Our target is a c-type cytochrome from Pseudomonadota, one of a family of heme proteins that typically carry electrons. The site is a mostly helical surface bordered by loops, with a hydrophobic patch and some polar and acidic side chains around it.

Here is the target: MYRAFILALGMTGLAATAQAGEADVAAGEKAYQQVCRNCHGPKAQGMSAYPKLADKEADYLTERLETYRAGERIGPNSPLMIPFAQELSDEDIVNIVGYITTAFK

And here is our starting binder, a nanobody: QVQLVESGGGLVQAGGSLRLSCAASGNLFSMYVMGWYRQTPGSQRELVATIEFEDDEEAGNTNYVDSVKGRFTISGDNAKNTVYLQMSSLKPEDTAVYYCNLMDYRRRDRRLYMYWGQGTQVTVSS

Structure prediction before any mutation:
Amino acid sequence: MYRAFILALGMTGLAATAQAGEADVAAGEKAYQQVCRNCHGPKAQGMSAYPKLADKEADYLTERLETYRAGERIGPNSPLMIPFAQELSDEDIVNIVGYITTAFK
Amino acid sequence: QVQLVESGGGLVQAGGSLRLSCAASGNLFSMYVMGWYRQTPGSQRELVATIEFEDDEEAGNTNYVDSVKGRFTISGDNAKNTVYLQMSSLKPEDTAVYYCNLMDYRRRDRRLYMYWGQGTQVTVSS
């Protein structure tokens, strides 16, 4: 998670932080359908070698995506996720997890 | 757009060897992963091995499931967009339809494209 401030007044030295805010579920849906769907299914139901995500909690999904993005292997199939997770920003992770945990329960 | 053509399957005695090939045609972009999966009737398709490619020519990391480590080798010829699976010390439980897979991530679109081959039968007799 990251934070940023938006400067509300002139150029005086106020720090701006952007909140890593509430998930943007519409952006998460777009990212999911563009990147995740082909492996995990259109309803995150899993298929073949790709696990079901629809029954996972937000903290689990977030930790797994962050771990994979860092290049760390958890199990024998982690290398399938690592190269694609490394393309995700913090905002992408928040949004994708928000989509998965609200759209399929 | 992208097509995958597998070859090299067949019948072999236990302890024998086979080499599968998978040639990808079409335009591949930024980063892609090719791999082999296998499936027996009544089961889900399972991962066998993967190999990563980047924009440049060199193949990157490889990965194997435990049941094939030391017996199977995945390799790539990036100039031909082709991957190979060298299978050695084959066992009857390796009998399956083997499918080539390609996952092509286009950074420009921020979209993953995924393609499957039609499958090639490998049969290992005891």

All the structures and binding outcomes we discuss are computed, and none has been measured. Residues are numbered sequentially along each chain, without an antibody numbering scheme.

At the outset, binder residues M31, V33, M103, Y105 and L112 gather around the target's F84. The binder's R107 and R110 form salt bridges with target E87 and D92, while its framework lies against target S48, A49, Y50, P79 and L80. We compare each candidate with the best design so far, which we call the parent.

We begin with M31K, in CDR1. In silico, this candidate's affinity improves over the parent's. Methionine rests against target P83 and F84. Lysine gives up F84 but stays against P83, hydrogen-bonds to its backbone and forms a salt bridge with target E87. The position seems to suit a long chain with a positive tip, and we carry K31 forward.

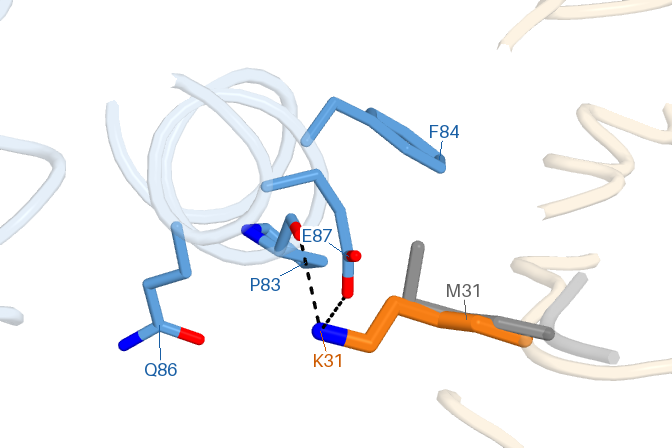
M31K near target P83, F84, Q86 and E87, with the old side chain gray, the new one orange and target residues blue. Each close-up shows one of several predicted models, with close polar atoms joined by dashes; the description keeps to bonds found in a majority of the models.

When V33L in CDR1 and Y105K, D109S and L112Q in CDR3 enter the parent together, predicted binding is greatly weakened. Binder V33, Y105 and L112 all touch target F84 in the parent, while D109 only grazes target Q34. The candidate has no reliable bound arrangement. Polar groups around F84 are a plausible cause, but we cannot single out one swap.

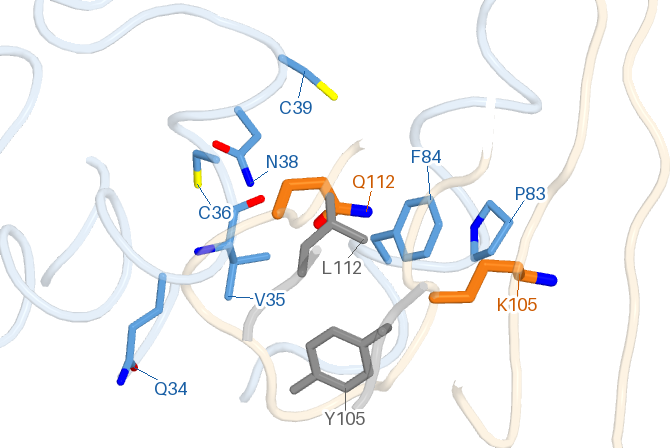
L112Q and Y105K, laid onto the parent's pose, with target Q34, V35, N38 and F84.

For R110L, in CDR3, computed affinity falls sharply. Arginine pairs with target D92, leucine has no charge to offer, and the binder can no longer be placed with confidence. Since this swap comes alone, it suggests that the salt bridge is an important anchor.

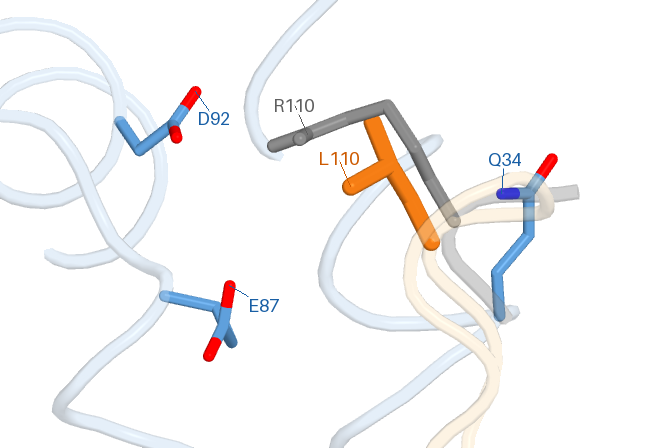
R110L with target Q34, E87 and D92.

Now take K31H in CDR1 with N101R, M103L and L112Q in CDR3. Modelled affinity declines steeply relative to the parent. There, binder K31 pairs with target E87, N101 skims target Y50, and M103 and L112 lean on target F84. The candidate's position is uncertain. Disturbing both a charge pair and the hydrophobic cluster may be too much, though the effects are entangled.

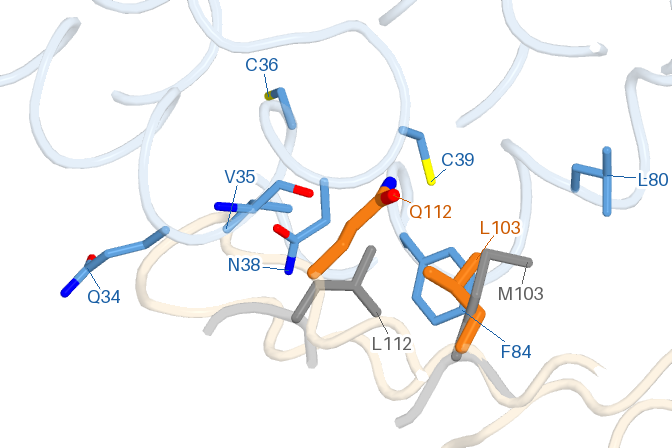
L112Q and M103L, laid onto the parent's pose, with target V35, N38, L80 and F84.

When we introduce R107Q into CDR3, binding is predicted to be much weaker. Arginine both lies along target E87 and forms a salt bridge with it. Glutamine is shorter and neutral, and no dependable pose emerges. Polarity alone apparently cannot replace this arginine.

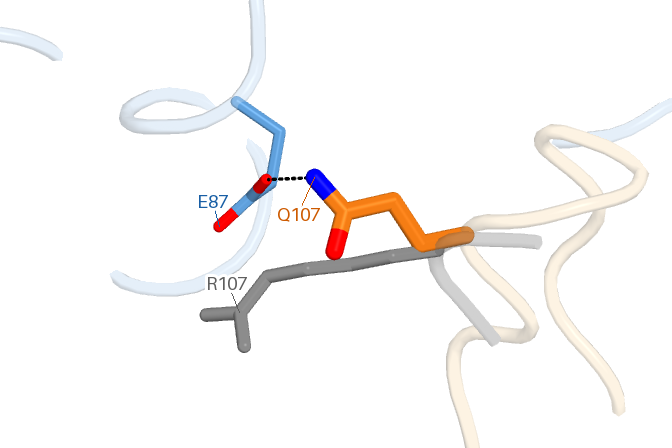
R107Q with target E87.

For K31H, T50I, R107H and M114F, spread over all three CDRs, expected affinity drops a long way. In the parent, binder K31 and R107 both pair with target E87, T50 brushes target L80, and M114 meets target N38. We have no trustworthy new contacts to inspect. Histidine is mostly uncharged at neutral pH, so losing both partners of E87 is one likely contribution.

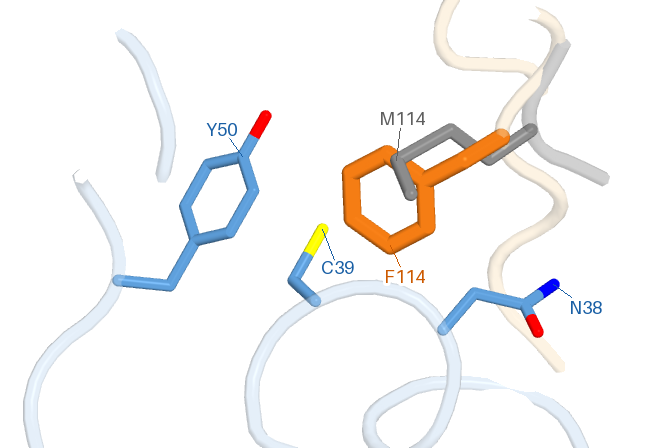
M114F, laid onto the parent's pose, with target N38, C39 and Y50.

Next come Y105F and M114N, both in CDR3. In silico, affinity declines relative to the parent. Phenylalanine keeps tyrosine's contacts with target F84 and E87 and adds V35. Asparagine, like methionine, touches target N38, and it also reaches C39 and hydrogen-bonds to the N38 backbone and Y50. Binder Y37, however, stops resting against target Y50. These contacts do not readily explain the decline.

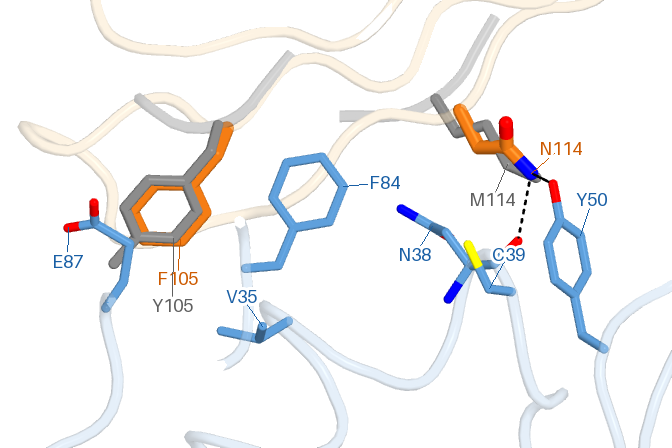
Y105F and M114N with target V35, N38, C39, Y50, F84 and E87.

When T50N goes into CDR2, predicted binding is weakened. Threonine makes glancing contact with target L80, and asparagine is similarly marginal against P79 and L80. Meanwhile, the binder's framework residue N63 loses its hydrogen bond to the backbone of target P76, so the cost may be indirect.

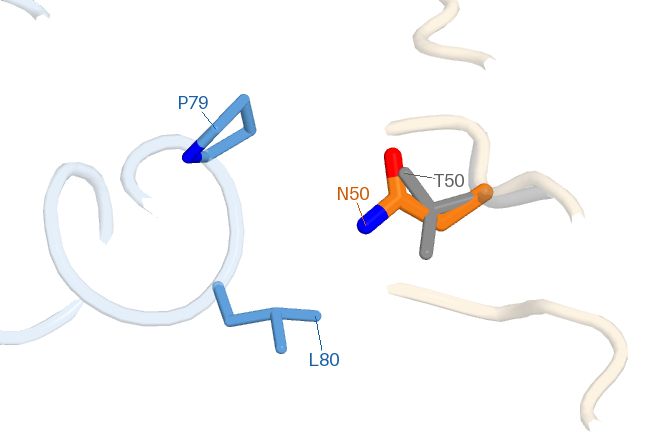
T50N with target P79 and L80.

For Y113F, in CDR3, computed affinity stays about level. Either ring only grazes target N38, so the hydroxyl appears to contribute little. Binder E54 comes close to the like-charged target E87, without an evident net penalty. We keep the parent, still with M31K as its only swap.

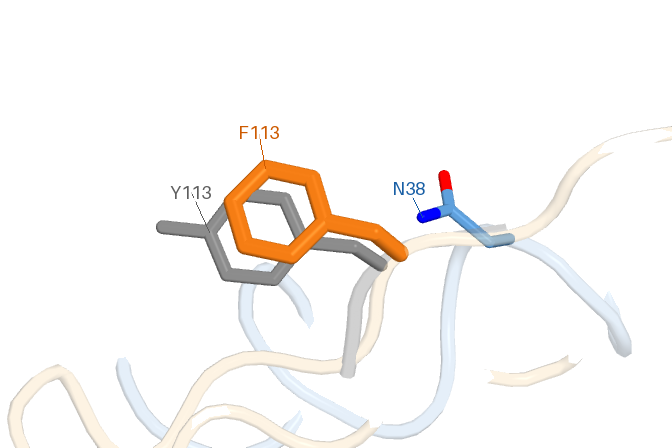
Y113F with target N38.

Consider M103F with R110Y, both in CDR3. Modelled affinity sinks far below the parent's. A rigid ring replaces the flexible methionine against target F84, and tyrosine removes the charge that pairs with target D92. No convincing complex results. Given R110L, losing the arginine could be enough, so we learn little about M103F itself.

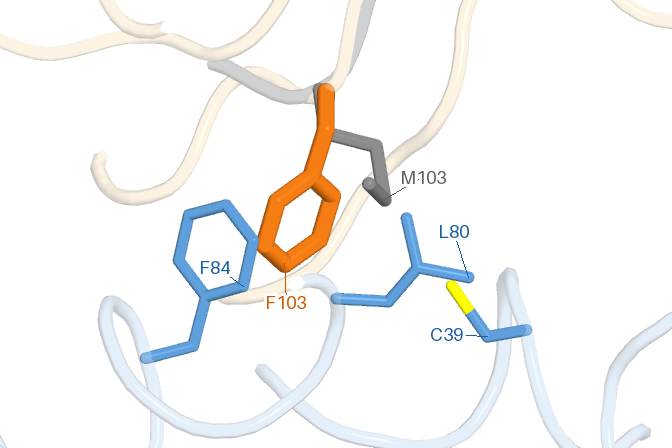
M103F, laid onto the parent's pose, with target C39, L80 and F84.

When M114Y is introduced into CDR3, binding is predicted to weaken greatly. Methionine touches target N38, whereas tyrosine touches N38, C39 and Y50 and hydrogen-bonds to Y50. But binder Y37 loses its packing against that target tyrosine, and binder E54 approaches the like-charged target E87. Perhaps the bulky ring unsettles its neighbors, although the contacts hardly explain so large a loss.

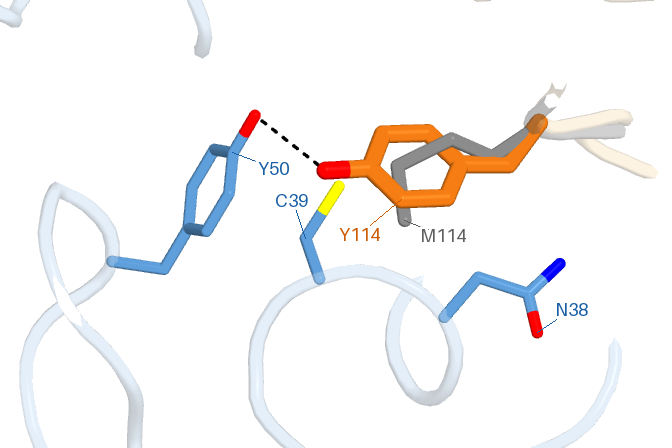
M114Y with target N38, C39 and Y50.

For Y32R in CDR1 with D109E in CDR3, predicted affinity rises. Neither tyrosine nor arginine at 32 holds a lasting contact with the target, and either acid at 109 just brushes target Q34. The contacts therefore leave this gain unexplained. Extra positive charge might suit the site's acidic residues, but that is conjecture. Both swaps join K31 in the new parent.

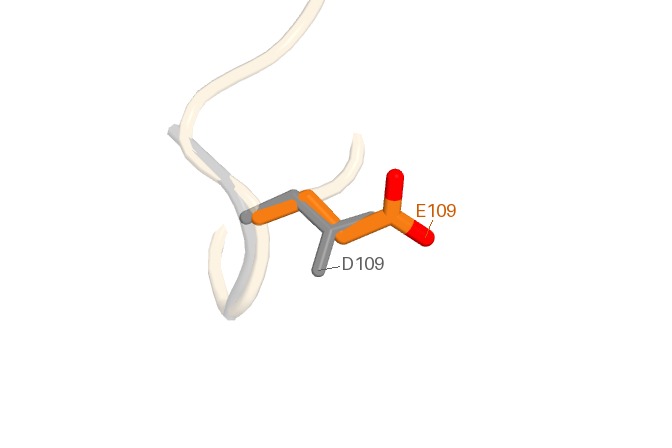
D109E, with no target residue close enough to be drawn.

We turn to Y105R, in CDR3. In silico, affinity declines drastically. Tyrosine spans target V35, F84 and E87, and with arginine the binder finds no well-defined placement. Although E87 is a possible charge partner, this position seems to need an aromatic ring against the hydrophobic patch.

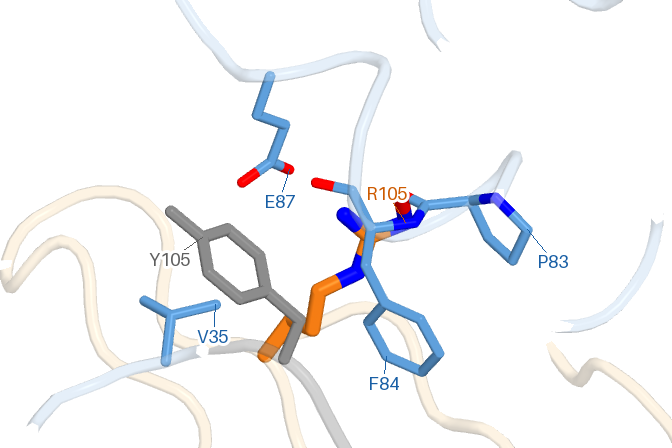
Y105R with target V35, P83, F84 and E87.

When M103Y and Y105Q enter CDR3 together, computed binding is much weaker. The parent's M103 sits against target L80 and F84, and its Y105 covers target V35, F84 and E87. The candidate's pose is unresolved. Crowding at 103, losing the ring at 105, or both could be responsible.

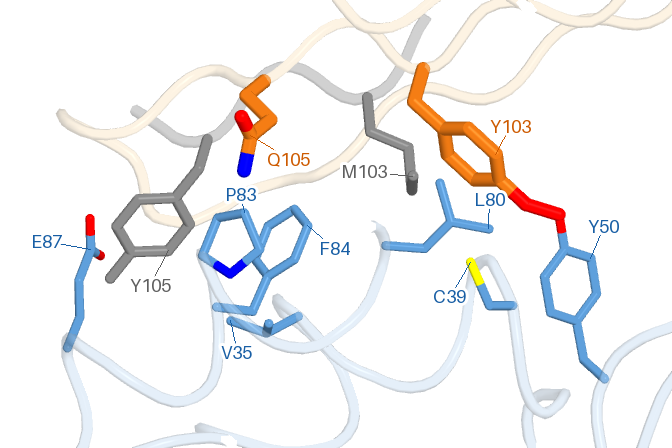
M103Y and Y105Q with target V35, L80, F84 and E87.

For M103L, Y105F, R111T and M114N, all in CDR3, expected affinity stays roughly level. L103 and F105 keep target F84 but let go of L80 and V35, respectively. T111 touches target Q34, as arginine does. N114 keeps target N38 and C39, trading Y50 for a hydrogen bond to the N38 backbone.

Elsewhere, binder K31 reaches target F84, and binder E109 gains a backbone hydrogen bond with target Q34. In the framework, Y37 loses its hydrogen bond and packing with target Y50, and Q44 leaves target S48. Gains and losses seem to cancel, and the parent stays.

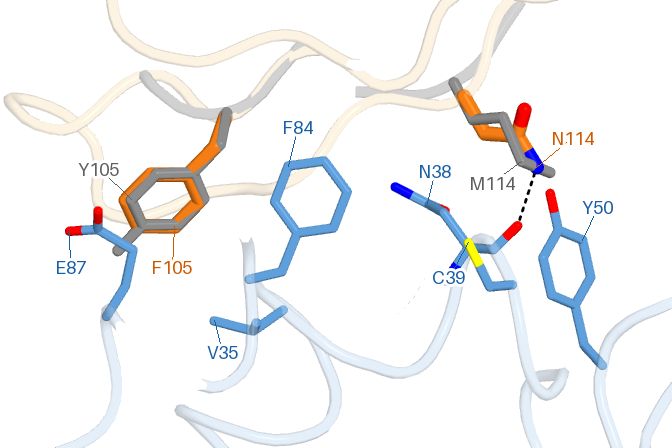
M114N and Y105F with target V35, N38, C39, Y50, F84 and E87.

Now take E52L, in CDR2, with M103L, R111T and M114N. Modelled affinity improves over the parent. The three CDR3 swaps make the contacts we just saw, with the same gains and losses elsewhere. Leucine at 52 lies against target P83, as glutamate does, and is plausibly a better match for that nonpolar ring. However, this candidate also differs from the previous one in keeping Y105, so E52L cannot take sole credit. We carry all four swaps forward.

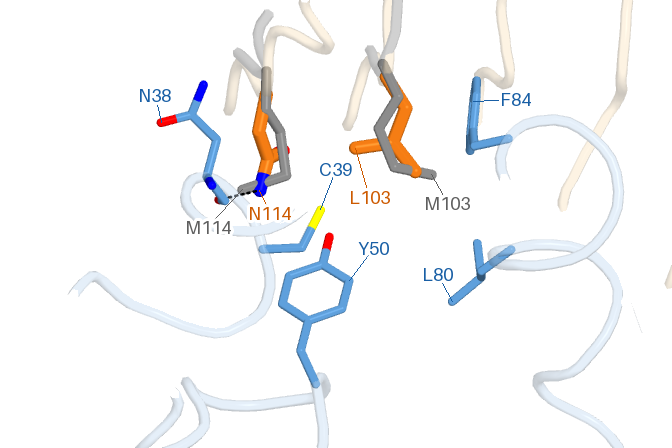
M114N and M103L with target N38, C39, Y50, L80 and F84.

When L103I and L112W go into CDR3, predicted binding is severely weakened. Isoleucine keeps target F84 and adds V35. Tryptophan keeps both of those and adds target E87, but L112's backbone hydrogen bonds with target Q34 and N38 vanish. The binder shifts and makes new framework contacts, while its K31 and Y105 leave target F84 and its N63 loses a hydrogen bond to target R73. The large indole may push the loop out of register, though neither swap is tested alone.

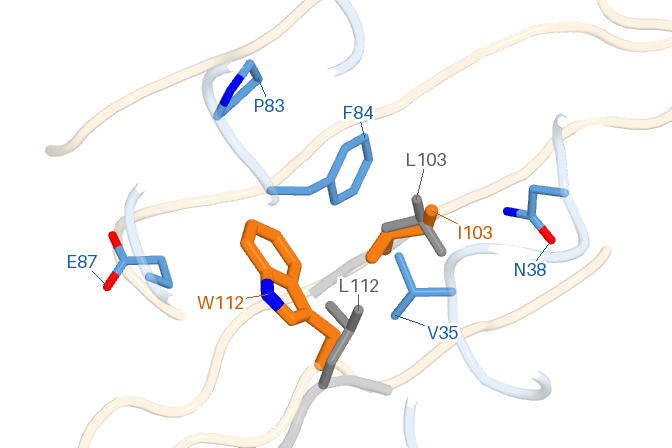
L112W and L103I, with the parent laid onto the new pose, near target V35, N38, P83, F84 and E87.

For E54L in CDR2 with L103V, R107G and R110S in CDR3, computed affinity falls steeply. In the parent, E54 has no stable target contact, L103 touches target F84, and the arginines pair with target E87 and D92. The candidate cannot be positioned reliably. Removing both arginines is the likeliest cause, since replacing either alone is already costly.

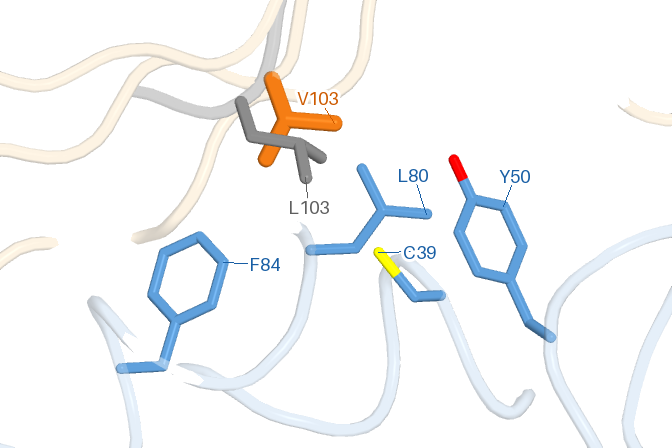
L103V with target C39, Y50, L80 and F84.

Our best design thus carries M31K, Y32R, E52L, M103L, D109E, R111T and M114N. It is predicted to bind far better than the starting nanobody, with a confidently modelled interface.

Here is its sequence: QVQLVESGGGLVQAGGSLRLSCAASGNLFSKRVMGWYRQTPGSQRELVATILFEDDEEAGNTNYVDSVKGRFTISGDNAKNTVYLQMSSLKPEDTAVYYCNLLDYRRRERTLYNYWGQGTQVTVSS

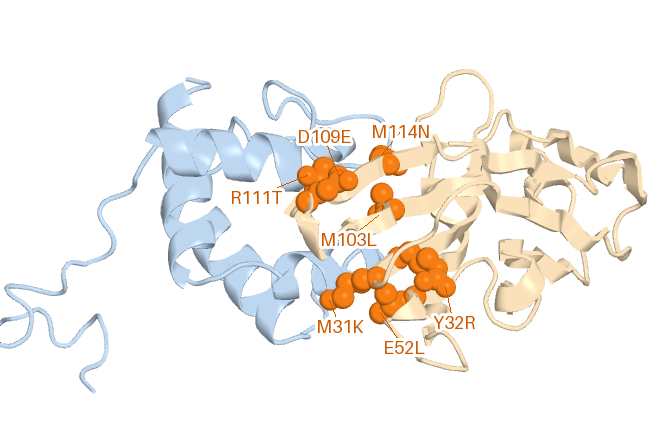
The whole final complex, with the target pale blue, the binder pale orange and side chains that differ from the start as orange spheres.

So what does this target want from a binder? The predictions favor positive charge facing its acids: lysine at 31 and arginine at 107 for target E87, and arginine at 110 for target D92. Around target P83 and F84, they favor the binder's V33, an aromatic ring at 105, and medium-sized nonpolar chains such as leucine at 52, 103 and 112. The backbone of L112 ties CDR3 to target Q34 and N38, with binder N114 adding a hydrogen bond alongside. The swaps at 32, 52, 103, 109, 111 and 114 have support only in combination.

The predictions argue against neutralizing R107 or R110, putting a charge at 105, or placing asparagine at binder position 50. They also disfavor a bulky ring at 114 and, less certainly, at 103 or 112, even where that ring brings additional contacts.